# Designing a nanobody against an MJ1316 domain protein

The target was an MJ1316 RNA cyclic group end recognition domain-containing protein from a Candidatus Woesearchaeota archaeon, possibly just one domain of it. The site spanned helices, strands and loops, mixing hydrophobic and charged side chains.

Target sequence: MQTIRELLNKIRWDKKENPKEYTIGYLDRVKNRIIKLPLDELEELKTADFSFTIYDEQGHSHQIPFHRIKRVWKKNVLVWERKGLFLE

Starting nanobody: QVQLVESGGGLVQPGGSLRLSCAASGFTFEDYRMNWYRQVPGQGLEWVTSIFLSGRTLYADSVKGRFTVSRDNPKSTVSLQMNSLKPEDTGVYYCMAFRVFAPEDKHWGQGTQVTVSS

A model of the two together, with the target as the first chain:
């Protein structure tokens, strides 16, 4: 199974990929639920640190480790899921 | 060739208003997040606001309610309306464009000076 880092690198460097088509679902530990975020709304992708950053609604920056990413969709179709987290 | 050119800076009294503009060329403007940063005397570079591809906006706490960012994709421009200006808003304002998965693809303007003098 492709790692999340490998998938994000593919989306970044593959000229055939359009980041606007992707949505990530990450675990918000405060709310204890999965938050969907369009990939083009990330503040920064810190691949070397295995993390990404987002701005909250107040404009404060938050660094989120990649291991909290649980699902990825392309055009609303699930294309990546972390093993053992979700049941169908 | 990528270019970002800011304009609209100047000298203004406290409580006044300015409208900054950033004209972009040399890239597909609609694919880029547009941002305003400022270099304030005695402080480092500070994020001010962002406007996403969707038109969604975010503001730093220090400017929320006073500043409004907008973009005009057909004209490849982003604007910053600054109201109720304070001396602490004095600085050089930079427009910045980047694609979210190509941080190395950040493009900066040359900056425009805003001076709020009491």

Numbering runs sequentially along each chain. Every structure and outcome here was computed, and none was confirmed by experiment. The starting nanobody, which could not be placed reliably on the target, was the first running best.

## The binding loops

Swapped into the running best, the R33I and Y59R changes impaired predicted binding. They removed a positive charge from CDR1 and added one to CDR2. Neither design had a dependable pose, so no contacts explained the result.

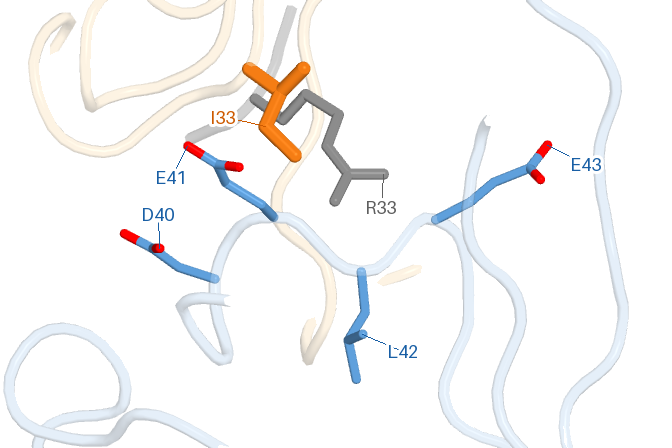
R33I beside target D40 and E43, with the old side chain gray, the new one orange and target residues blue, as in all close-ups. Each close-up shows one of several predicted models, with close polar atoms joined by dashes; only those that persist from model to model count as bonds in the text.

The short version for R33M with F101M: worse predicted binding. Flexible methionines replaced a CDR1 arginine and a CDR3 aromatic ring, but the binder's position remained uncertain.

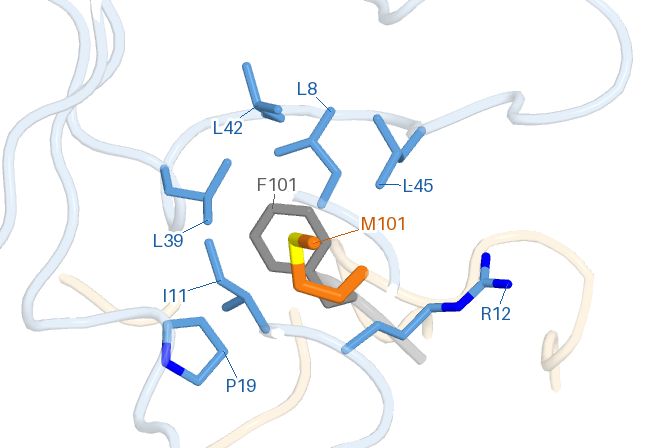
F101M near target I11, L39 and L45.

For F101Y with E104Y, the computed verdict was destabilizing. This mutant put two tyrosines in CDR3 and also lacked a credible pose, so the starting design stayed the running best.

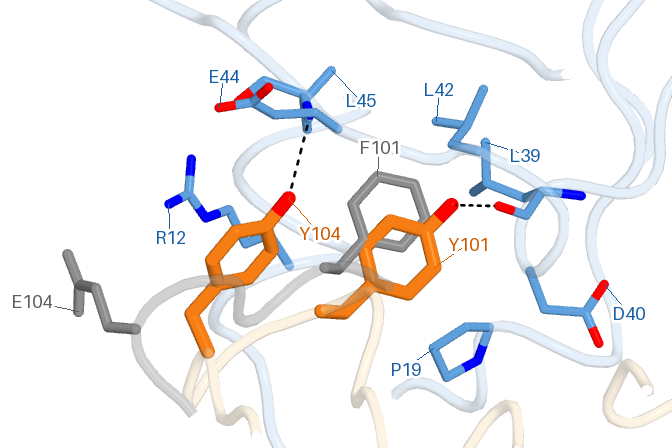
F101Y and E104Y near target R12, L39 and E44.

The pair F101M and A102K was a large upgrade to predicted binding and became the running best. A defined pose appeared, with binder M101 nestled among target I11, R12, P19, L39 and L45. Binder K102 lay against target R12 and P19 and hydrogen-bonded to the backbone of I11 and R12.

Methionine can bend to fit a hydrophobic hollow, and lysine can reach backbone carbonyls at a helix end. Both plausibly helped, although F101M had not sufficed when paired with R33M.

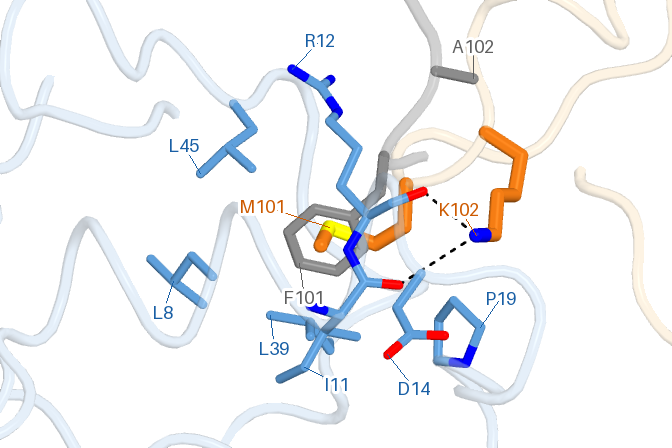
F101M and A102K near target I11, R12, P19 and L39.

## CDR2 and CDR3 along the acidic stretch

The binder was next changed by L53P and L58S, both in CDR2. Predicted binding improved, and both were carried forward. Binder L53 had rested on target D40, whereas proline only grazed D40 and E41. Serine kept position 58's contact with target Y55, and binder R33 gained packing against target E43. Trimming two leucines may have let the binder settle better on this acidic surface.

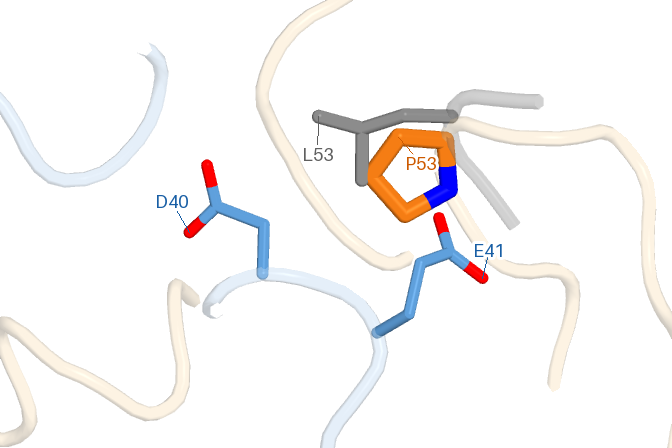
L53P beside target D40 and E41.

With P53L and V100L, predicted binding went down sharply. Binder L53 returned to target D40. Binder V100 had touched target D40, L42 and E44; leucine traded D40 for L45 and made a backbone hydrogen bond to R12. Binder R99 also lost its packing on target P19, suggesting that extra bulk had shifted CDR3.

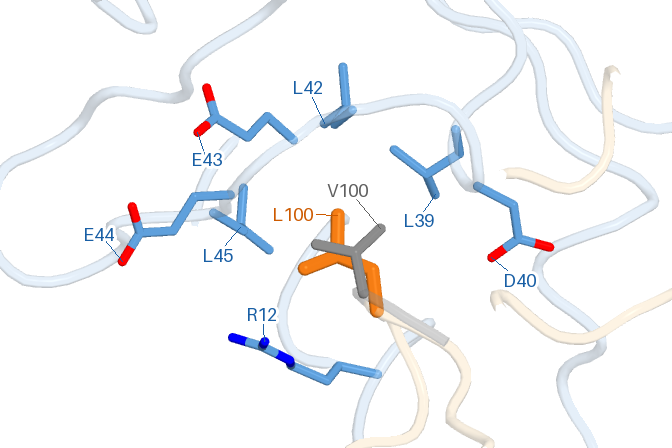
V100L near target L42, E44 and L45.

Introduced together, F52H and P103Y greatly impaired modelled binding. Binder F52 had spanned target E41, E43 and Y55, while histidine reached only E41, albeit with a hydrogen bond. At binder position 103, tyrosine lay on target W13, where proline had lain on R12. The new contacts apparently did not repay the lost ones.

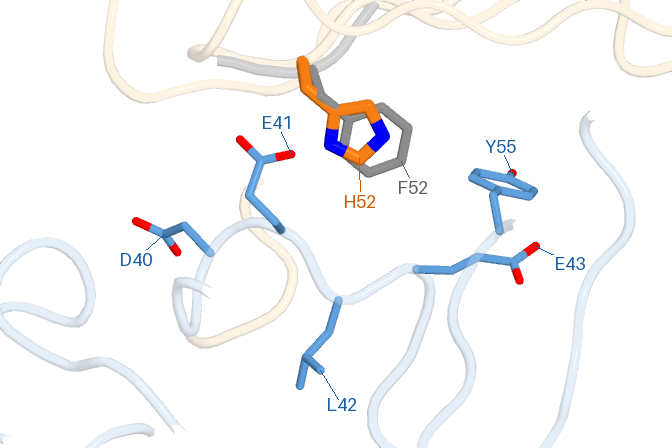
F52H near target E41, E43 and Y55.

In short, R99D with P103D meant much worse predicted binding, and no reliable pose remained. Binder R99 had formed a salt bridge with target D40, hydrogen-bonded to N18 and leaned on P19, while binder P103 had touched target R12. Aspartate at 99 would face a like charge, a plausible source of repulsion.

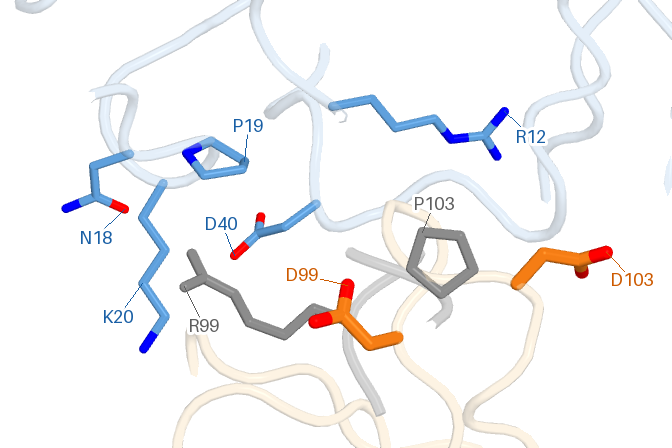
R99D and P103D near target R12, N18 and D40.

## The polar contacts of CDR3 and CDR1

The computed verdict on P53L with K102H was strongly destabilizing. Binder L53 regained target D40 and made a backbone hydrogen bond to E41. Histidine at 102 still touched target R12 and P19, but lost lysine's hydrogen bonds to the backbone of I11, R12 and D14. Binder R99 also let go of target N18 and P19. Histidine, shorter and usually neutral, probably could not stand in for lysine.

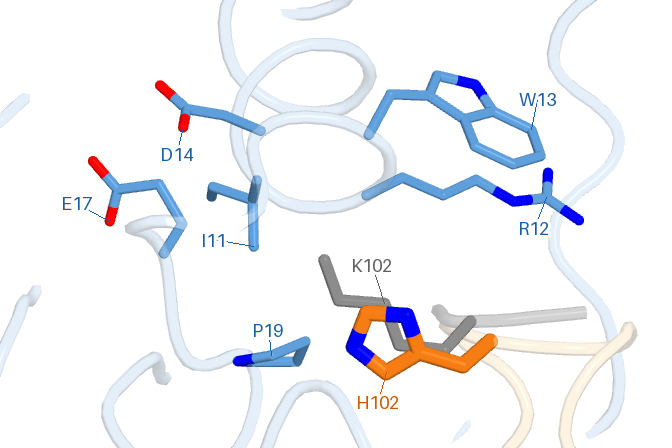
K102H near target I11, R12 and D14.

The combination of R33N and R99Q was a large downgrade to predicted binding, leaving the pose unresolved. Binder R33 had hydrogen-bonded to the backbone of target L42 and E43, and binder R99 had paired with target D40. The amides were still polar, but lacked arginine's reach and charge, which may matter on so acidic a surface.

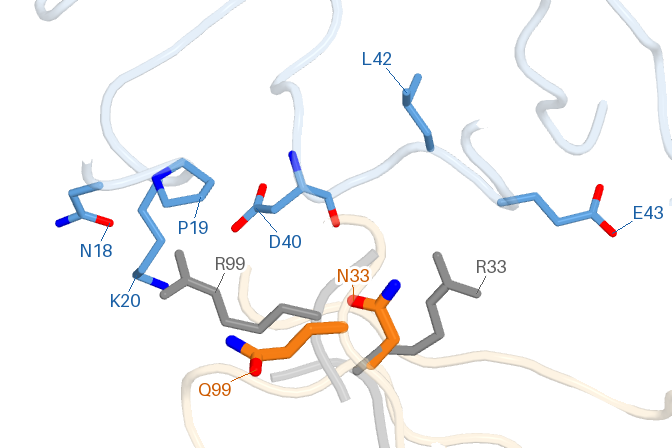
R33N and R99Q near target N18, D40, L42 and E43.

CDR1 was then changed by E30Q and D31L, and a steep fall in predicted binding followed. Binder E30 had only brushed target K20, and glutamine made no lasting contact. Leucine at 31 still touched K20 but could not keep aspartate's salt bridge, a likely cost. Binder R99 also lost its bond to target N18, and binder K102 its packing on target R12.

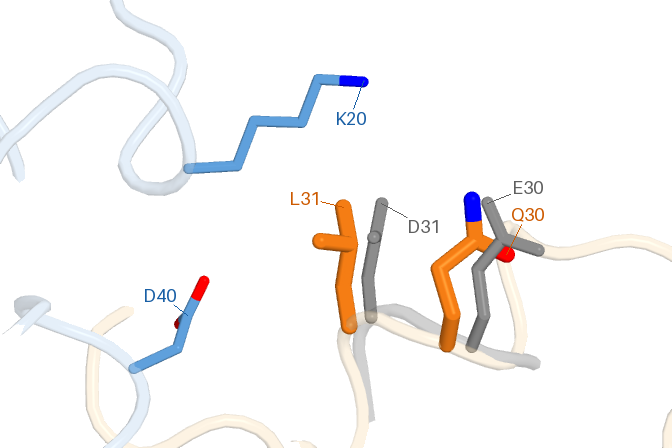
D31L and E30Q near target K20 and D40.

## The tyrosine edge and the hydrophobic hollow

With R56L and S58V, predicted binding went up, and this mutant became the running best. Binder R56 had skimmed target E41 and Y55; leucine skimmed only Y55. Valine kept position 58 against Y55, and binder S54 gained packing on target E41. A small hydrophobic side chain may suit the tyrosine ring, though the two changes were not separated.

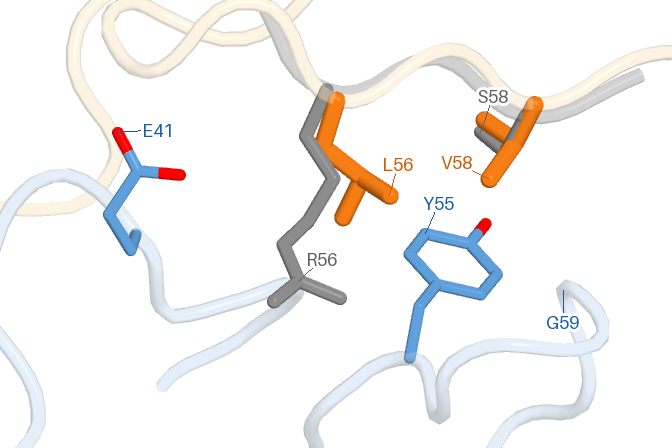
R56L and S58V near target E41, Y55 and G59.

Swapped into the running best, V58L and M101F severely impaired predicted binding, and the pose was lost. Binder V58 had met target Y55, and binder M101 had occupied the hollow by target I11, L39 and L45. Since L58 had been compatible with a pose earlier, the rigid phenylalanine was the likelier cause.

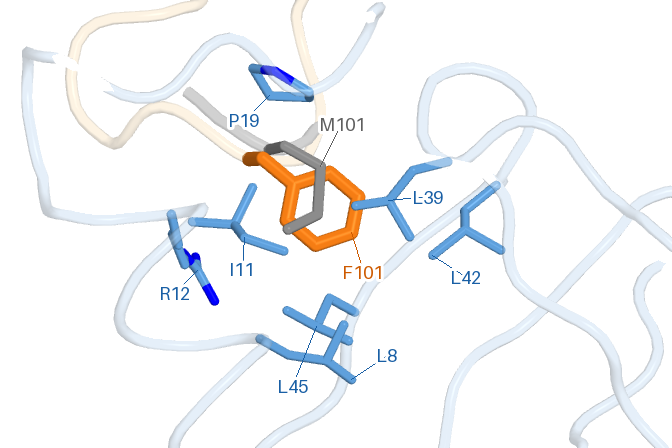
M101F near target I11, L39 and L45.

The short version for F52V with L56M: far worse predicted binding. Methionine at 56 made fuller contact with target Y55 than leucine had. Valine at 52, however, kept only target E41, giving up E43 and Y55, and binder S54 stopped packing against E41. Valine was probably too short to replace the ring.

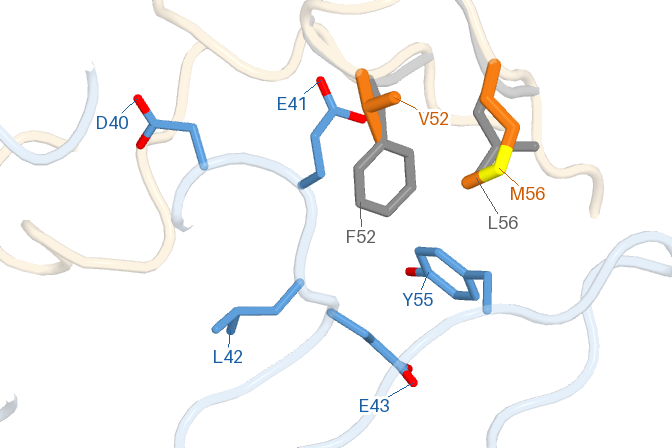
F52V and L56M near target E41, E43 and Y55.

For F52P with V100F, the computed verdict was heavily destabilizing, with no trustworthy pose. Proline removed the binder ring that had covered target E41, E43 and Y55. Phenylalanine may have crowded the space where binder V100 had fitted against target D40, L42 and E44.

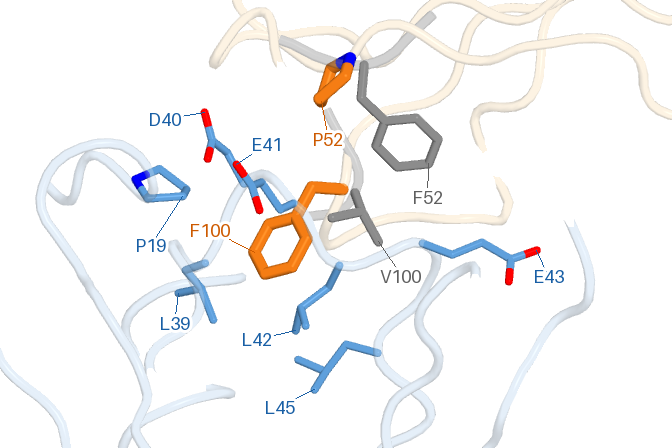
V100F and F52P near target D40, E41, L42 and E43.

Together, R99Q and K102M were a major downgrade to predicted binding, and the binder could no longer be placed. Glutamine could not reproduce binder R99's salt bridge to target D40. Methionine had roughly lysine's length, but no amino group to bond with the backbone of target I11, R12, D14 and E17.

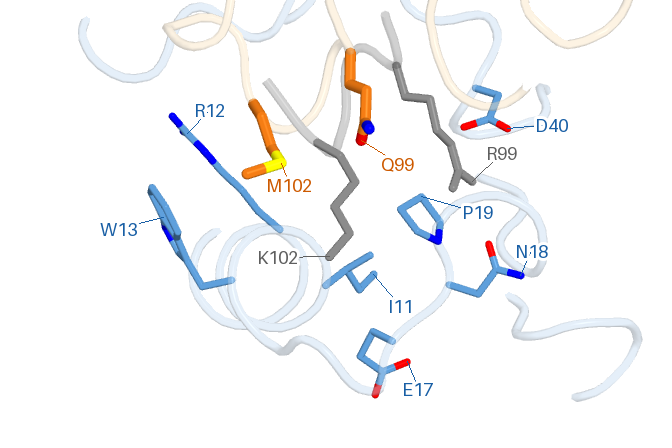
K102M and R99Q near target I11, R12, E17 and D40.

The binder was changed by F52I and P103G. Predicted binding dropped steeply, and the pose became uncertain. Isoleucine lacked the flat face that binder F52 had presented to target E41, E43 and Y55. Glycine removed the proline that had rested on target R12 and W13, and may have loosened CDR3.

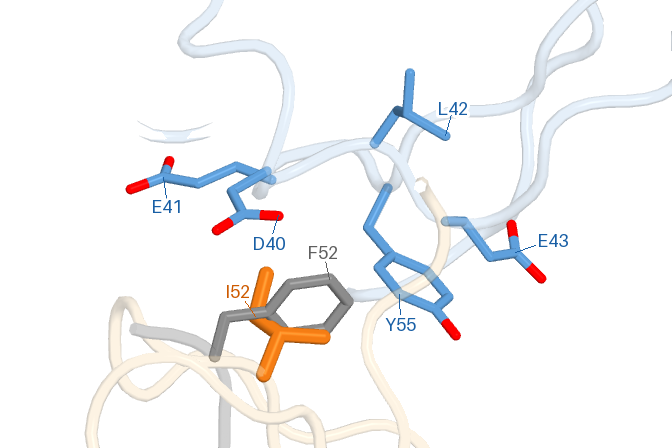
F52I near target E41, E43 and Y55.

## The whole interface

The best design overall was the R56L and S58V mutant, which differed from the start by L53P, R56L, L58V, F101M and A102K. Its predicted binding was far better than the start's, although the modelled interface was only moderately confident.

Final nanobody: QVQLVESGGGLVQPGGSLRLSCAASGFTFEDYRMNWYRQVPGQGLEWVTSIFPSGLTVYADSVKGRFTVSRDNPKSTVSLQMNSLKPEDTGVYYCMAFRVMKPEDKHWGQGTQVTVSS

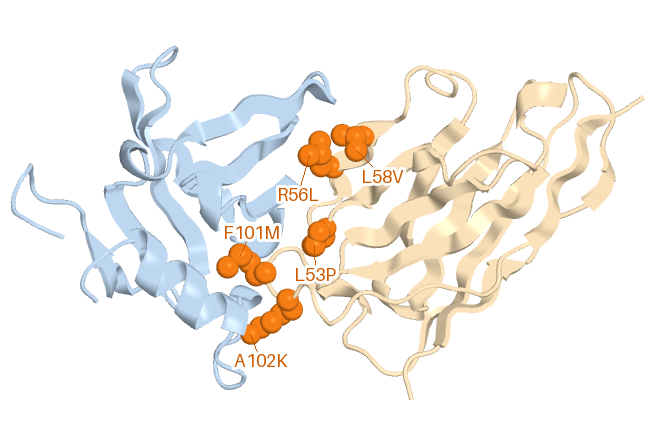
The final complex, with the target pale blue, the binder pale orange and side chains that differ from the start as orange spheres.

Because changes came in pairs, preferences at single positions remained inferences. In the binder's CDR3, the predictions favored arginine at 99 for target D40 and N18, a compact valine at 100, and flexible methionine at 101 for the hydrophobic hollow. They also favored lysine at 102 for the target backbone around I11 and R12, and proline at 103 against R12 and W13.

In CDR1, they favored aspartate at 31 for target K20 and arginine at 33 for the backbone of target L42 and E43. In CDR2, they favored phenylalanine at 52 across target E41, E43 and Y55, proline at 53, serine at 54 hydrogen-bonding to E41, and leucine at 56 with valine at 58 beside Y55.

The predictions argued against removing the charges at binder positions 31, 33, 99 and 102, shrinking the ring at 52, enlarging 100, or putting an aromatic ring at 101.